# Mutations in a minibinder against lupin pathogenesis-related protein 2B

The target was class 10 plant pathogenesis-related protein 2B from Lupinus luteus.

Target sequence: MGVFTFQDEYTSTIAPAKLYKALVTDADIIIPKAVETIQSVEIVEGNGGPGTIKKLTFIEGGESKYVLHKIEAIDEANLGYNYSIVGGVGLPDTIEKISFETKLVEGANGGSIGKVTIKIETKGDAQPNEEEGKAAKARGDAFFKAIESYLSAHPDYN

Starting binder sequence: QFLGARFFYQMLLYFLSNPEFRAIVSRLANGEIDDDDGRRALEDLARSMLGAESVKVEMEDEEDDGRRRRSYVFRLKFPPRN

All structures and effects on binding described here came from computation, not from experiment.

Trial 1. Introducing A5V, Y14R and F74N into the starting binder made predicted affinity fall sharply. In the binder's first helix, A5 had rested against target F100 and Y14 against target N129, E130 and G133. Binder F74, on the second strand, had paired its backbone with target T5 and Q7 and laid its ring against target F6. The mutant could not be placed reliably, so there were no new contacts to show which mutation did the damage.

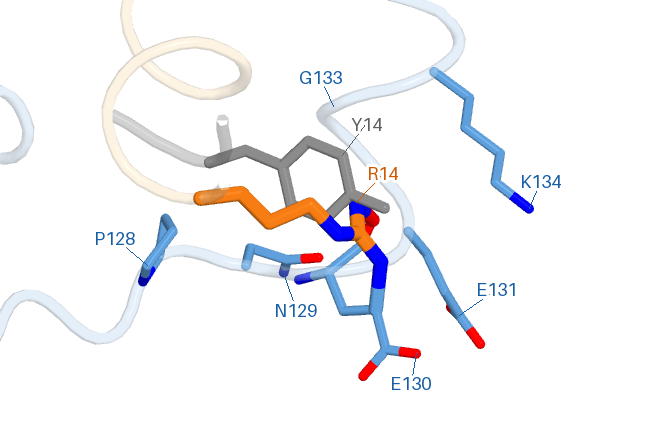
Y14R is shown near target N129, E130 and G133, with the old side chain gray, the new one orange and target residues blue. The close-ups each come from a single predicted structure, whose polar contacts are dashed; the text goes by what most predictions agree on, which may be fewer bonds.

Trial 2. Y14L with F78Y was predicted to destabilize the complex. Leucine still reached target E130 and G133 but lost N129, while the new tyrosine, in a binder loop, kept the contact with target D8. A leucine may cover this surface less well than a flat ring, although the whole binder also shifted and neither mutation was tested alone.

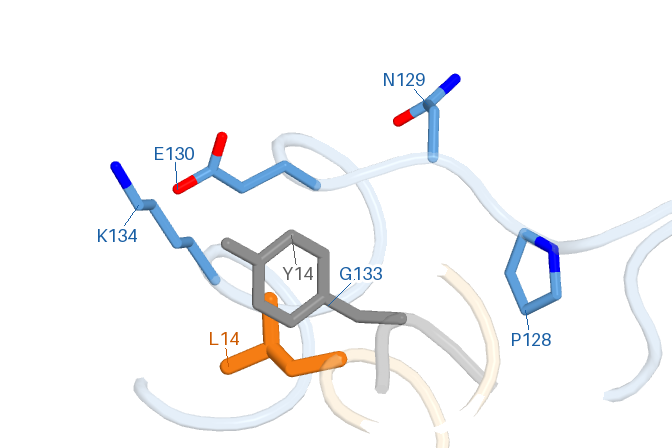
Y14L is shown beside target N129, E130 and G133.

Trial 3. Y9H and L76N brought a large fall in predicted affinity. Binder Y9 had extended from the first helix to target I85, G90, I98 and F100, hydrogen bonding to the backbone of V89. In a shifted pose, histidine touched target I120 but gave up I85, F100 and that bond. On the strand, binder N76 kept its backbone pairing and added a hydrogen bond to target D8. The smaller, more polar histidine plausibly suited its hydrophobic site poorly, though the asparagine may have contributed.

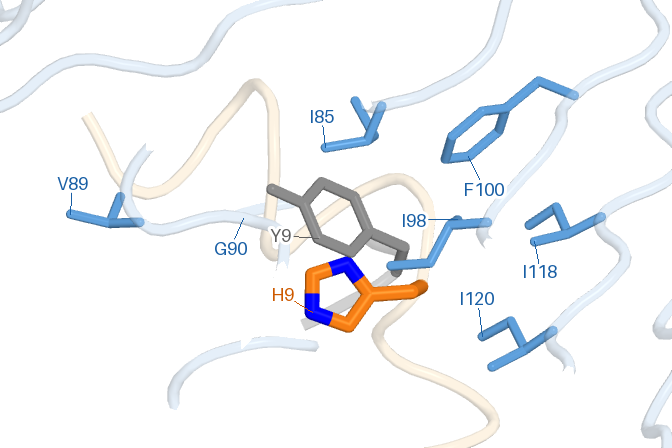
Y9H is shown among target I85, V89, G90, I98 and F100.

Trial 4. With R6S and F74L, predicted affinity fell. Binder R6, in the first helix, had only grazed a largely hydrophobic group including target I31, L56 and F143; serine touched target F58 instead. Binder L74 preserved the strand pairing and the contact with target F6, but binder L3 lost target L23 and F143. Both new side chains were smaller, so looser packing was a possible cause.

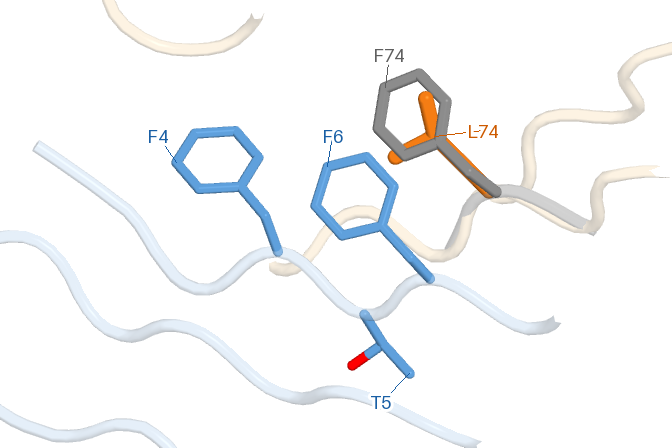
F74L is shown alongside target F4, T5 and F6.

Trial 5. Q1M, R6Y and V73T together raised predicted affinity, and this design replaced the start as the running best. At the binder's N terminus, methionine exchanged glutamine's contact with target Y10 for L23 and T102. Binder Y6 settled against target F58, V67, I85 and G90, while binder T73 kept target T5 and added Q7. Replacing a loosely held charge with an aromatic ring in nonpolar surroundings was an attractive explanation, but the gain belonged to the set.

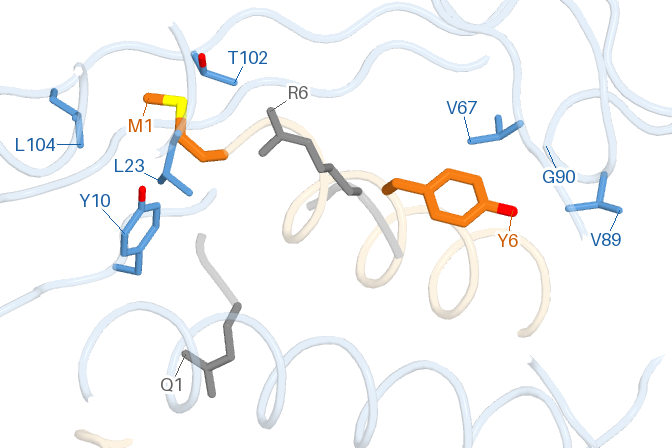
Q1M and R6Y are shown near target L23, V67, G90 and T102, with the old binder overlaid on the new pose.

Trial 6. F7Y and L16M, both in the first helix, left predicted affinity about where it was and were not kept. Tyrosine retained target R139 and G140, added A136 and hydrogen bonded to E60. Methionine met the same target residues as leucine: F4, F6 and I120. Binder Y9 lost a hydrogen bond to the backbone of target G90, so gains and losses may have cancelled.

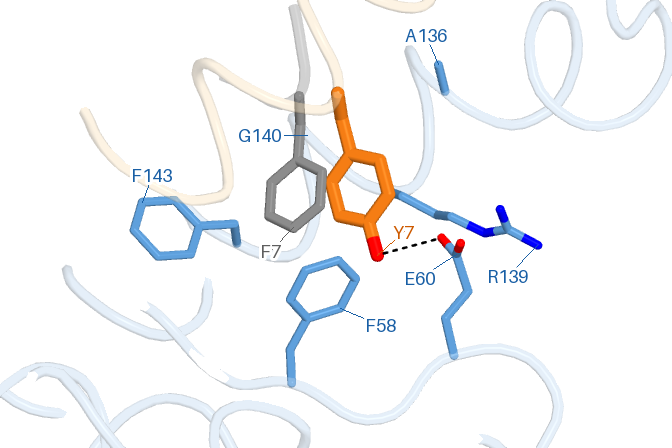
F7Y is shown with target E60, A136, R139 and G140.

Trial 7. The pair G4A and Y14E was predicted to destabilize the complex. Alanine made firmer contact with target F143, which glycine had only brushed. Glutamate hydrogen bonded to the target backbone from E131 to G133, but lost N129 and brought its negative charge close to target E132. Repulsion in this acidic stretch may have outweighed the new bonds.

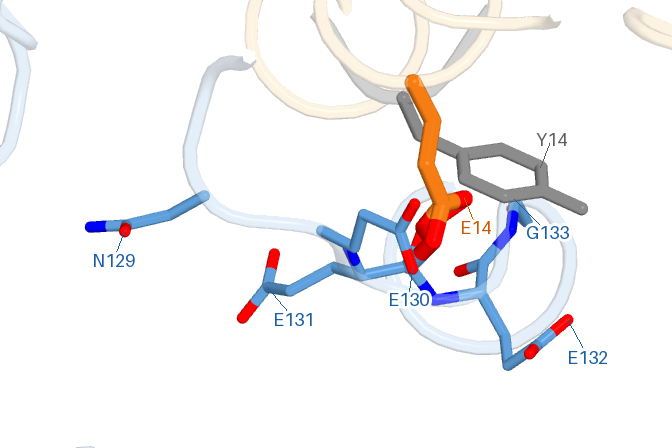
Y14E is shown against the target stretch from N129 to G133.

Trial 8. L13M and F21L lowered predicted affinity. In the first helix, methionine kept target I95 and also reached P92. In the second, binder F21 had leaned on target F4, whereas leucine left it and only skimmed the target's own M1. Loss of that aromatic pairing was a reasonable suspect, though the methionine could not be cleared.

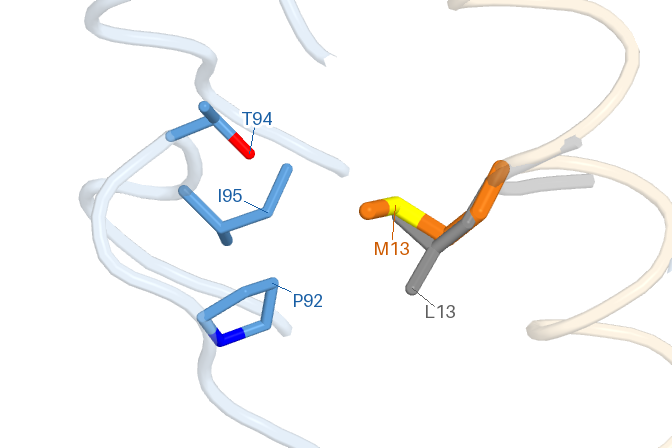
L13M is shown near target P92, T94 and I95.

Trial 9. When L12S was combined with L13F, predicted affinity fell. Binder L12 had sat in a hydrophobic patch formed by target F6, I118 and I120, of which serine retained only F6. Phenylalanine kept target I95 and extended to P92 and P128. A hydroxyl in the nonpolar patch could have been costly, as could extra bulk against the target's loops.

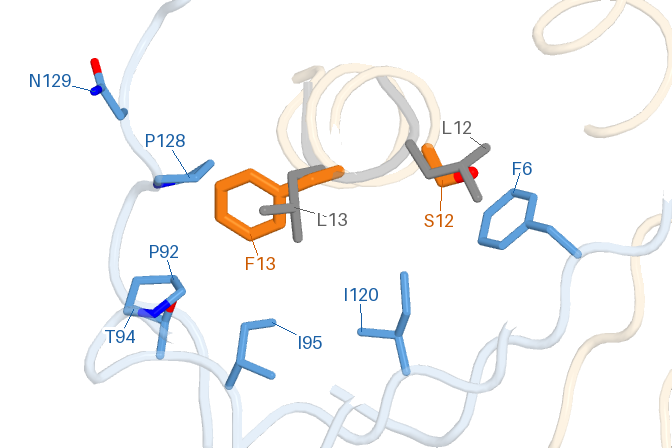
L13F and L12S are shown with target F6, P92, I95, I120 and P128.

Trial 10. L3F with R75T made no appreciable difference to predicted affinity, and the running best stood. At the start of the first helix, phenylalanine traded leucine's contacts with target I38 and F143 for V41, L56 and H69. On the strand, threonine hydrogen bonded to target Q7, where arginine had simply rested. The space around binder position 3 seemed able to accept hydrophobic side chains in different arrangements.

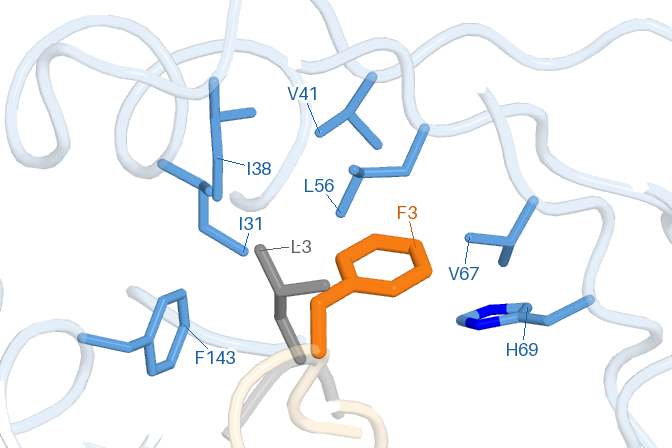
L3F is shown among target I38, V41, L56, H69 and F143.

Trial 11. Y14R and R69Y were predicted to destabilize the complex. Arginine at binder position 14 touched target N129 and E131, but lost E130 and G133 and came near the like charge of target R139. Tyrosine at binder position 69, on the second strand, stayed against target V3 but gave up the salt bridge to E121. Either electrostatic change could have accounted for the loss.

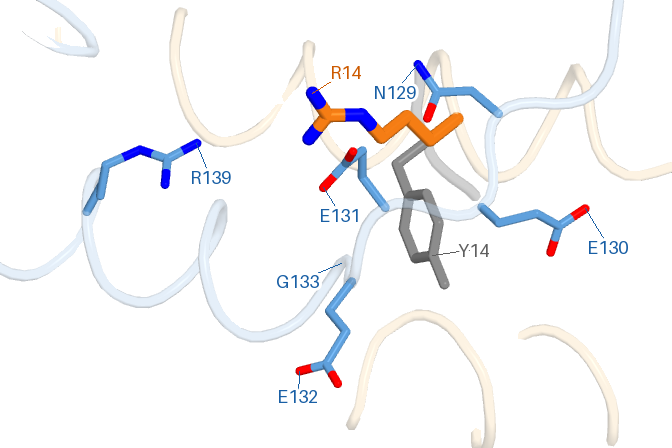
Y14R is shown with target N129, E130, E131 and R139.

Trial 12. After L12W and R69H, predicted affinity dropped steeply. Tryptophan contacted target F6, I118 and I120 just as leucine had, and histidine kept target V3 without the salt bridge to E121. Farther along the helix, binder L3 lost target I38 and F143. The bulky indole may have displaced the helix, compounding the missing charge pair, but the local contacts alone did not explain so large a fall.

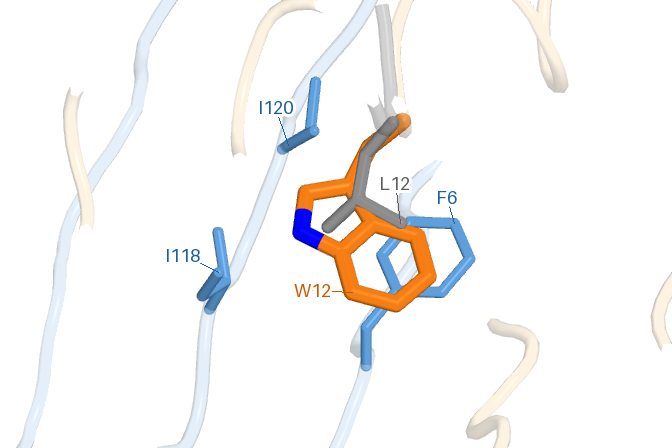
L12W is shown against target F6, I118 and I120.

Trial 13. L3P and L12A left predicted affinity essentially unchanged, so the pair was not adopted. Proline, which is often tolerated in a helix's first turn, kept target I38 and F143 and added I31 and L56. Alanine held target F6 but no longer reached I118 or I120. Either the proline made up for that loss, or binder position 12 did not need leucine's full bulk.

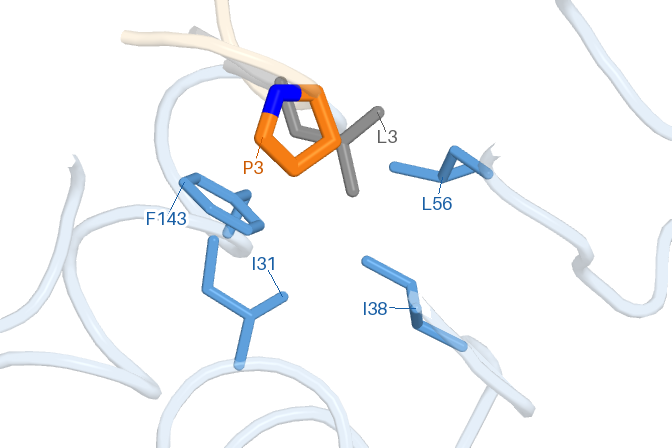
L3P is shown among target I31, I38, L56 and F143.

Trial 14. The combination of F2V, Y72M and L76R was predicted to destabilize the complex severely. Binder F2, in the N-terminal loop, had nestled among target V41, L56, H69, Y81 and Y83. Binder Y72 and L76 had paired with the target strand from V3 to Q7, with the tyrosine ring against target F4. No dependable pose emerged for the mutant, so the cost of removing the rings or adding the charge remained conjecture.

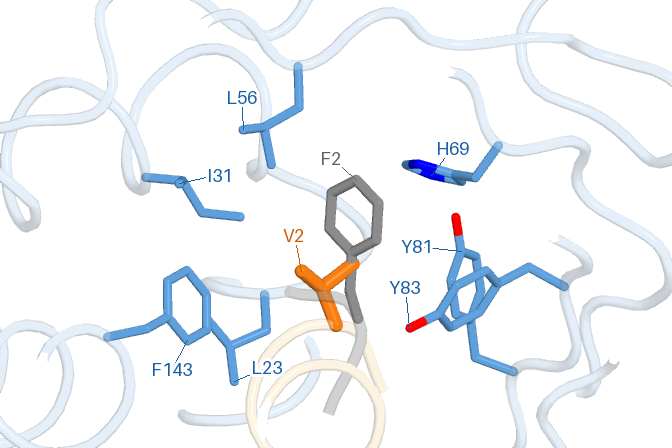
F2V is shown with target L56, H69, Y81 and Y83.

Trial 15. L3A with T73R reduced predicted affinity. Alanine still touched target F143 but fell short of I38, and arginine kept target T5 while losing Q7. Alanine may have filled the hydrophobic space too sparsely, and arginine generally favors a strand less than threonine does; the trial did not separate these effects.

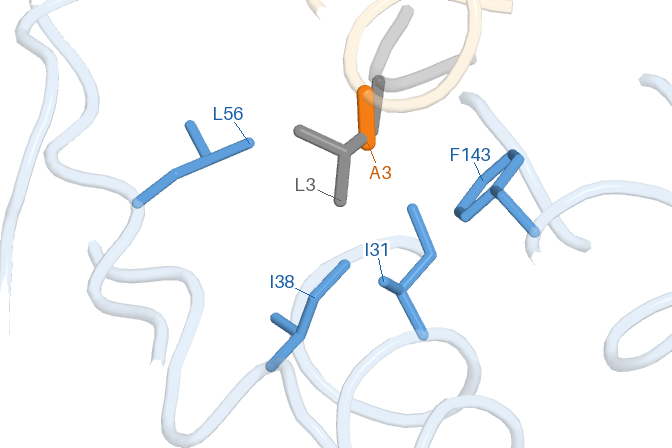
L3A is shown near target I31, I38, L56 and F143.

Trial 16. Pairing L3P with M11L gave a slight rise in predicted affinity, and both mutations entered the running best. Proline now lay against target L23 and F143, where leucine had met I38 and F143. Midway along the first helix, binder L11 kept methionine's contact with target K137 and added G133. Compared with trial 13, this design also retained binder L12, so the small advantage could not be assigned to M11L alone.

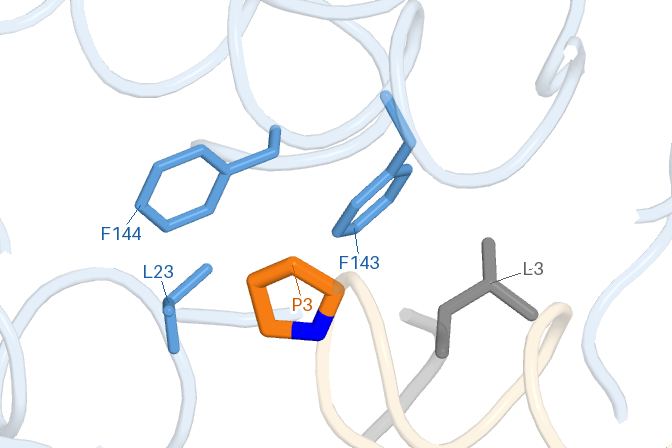
L3P is shown with target L23, F143 and F144, with the old binder overlaid on the new pose.

Trial 17. A5D and F7Y were predicted to stabilize the complex and were carried forward into the running best. Aspartate preserved alanine's contact with target F100 and added a hydrogen bond to target Y83, whose hydroxyl offered a polar partner in largely hydrophobic surroundings. Tyrosine lay against target R139, G140 and F143, as phenylalanine had. The new bond was the more evident explanation, particularly since F7Y had been part of a neutral pair in trial 6, but A5D was not tested alone.

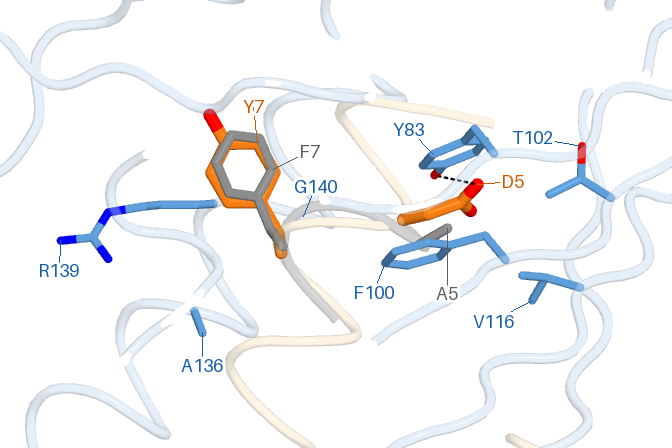
F7Y and A5D are shown with target Y83, F100, R139 and G140.

Trial 18. With D5A and F21I, predicted affinity fell and the running best was retained. Alanine stayed against target F100 but lost the hydrogen bond to Y83, while isoleucine left target F4 and found no stable partner. Binder M1 also moved from target Y10, Y20 and L23 toward L56 and H69. The result fitted a useful role for binder D5, F21 or both.

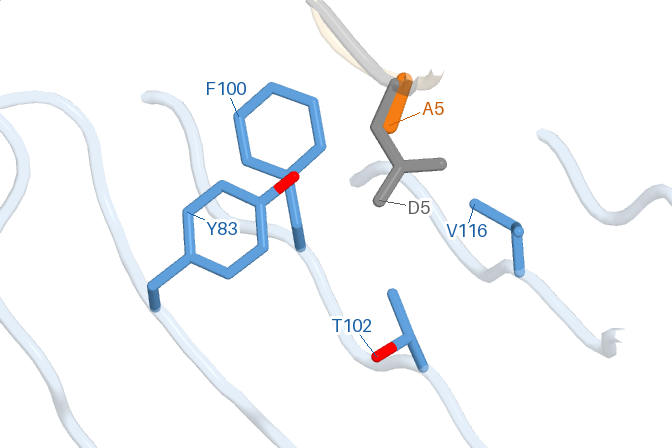
D5A is shown beside target Y83, F100, T102 and V116.

The best design overall came from trial 17. It carried Q1M, L3P, A5D, R6Y, F7Y, M11L and V73T, with a confidently modelled interface and a predicted affinity far above that of the start.

Final binder sequence: MFPGDYYFYQLLLYFLSNPEFRAIVSRLANGEIDDDDGRRALEDLARSMLGAESVKVEMEDEEDDGRRRRSYTFRLKFPPRN

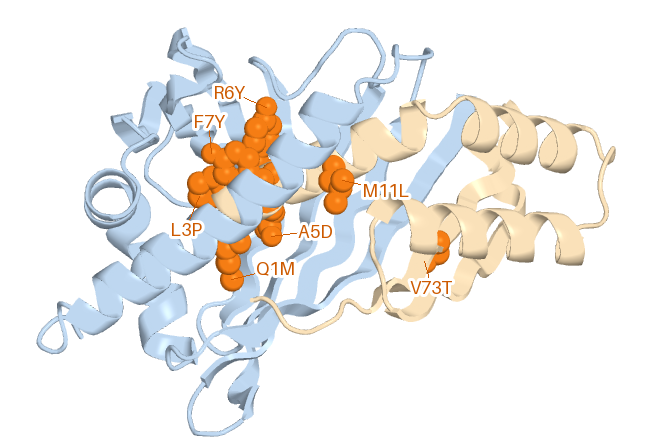
The final complex is shown with the target pale blue, the binder pale orange and the side chains that differ from the start as orange spheres.

Taken together, the predictions favored a binder whose N terminus and first helix presented mostly hydrophobic side chains to the target. This meant methionine at binder position 1 near target L23, a ring at 2 against target L56 and Y83, and proline or a larger hydrophobic residue at 3. Tyrosines at binder positions 6 and 9 covered target I85 and G90, and aspartate at 5 supplied a polar partner for target Y83. Either phenylalanine or tyrosine served at binder position 7, leucines suited 11 to 13, and tyrosine at 14 fitted a surface where either charge met a like one.

The other preferred anchor was backbone pairing from binder Y72, F74 and L76 to the target strand between V3 and Q7, supported by binder F21 against target F4 and binder R69 opposite target E121. Because mutations were always tested in groups, the cautions were inferences. The predictions argued against removing the rings at binder positions 2, 9, 14, 21, 72 and 74, placing serine or tryptophan at 12, making 76 polar, or giving up the salt bridge at 69.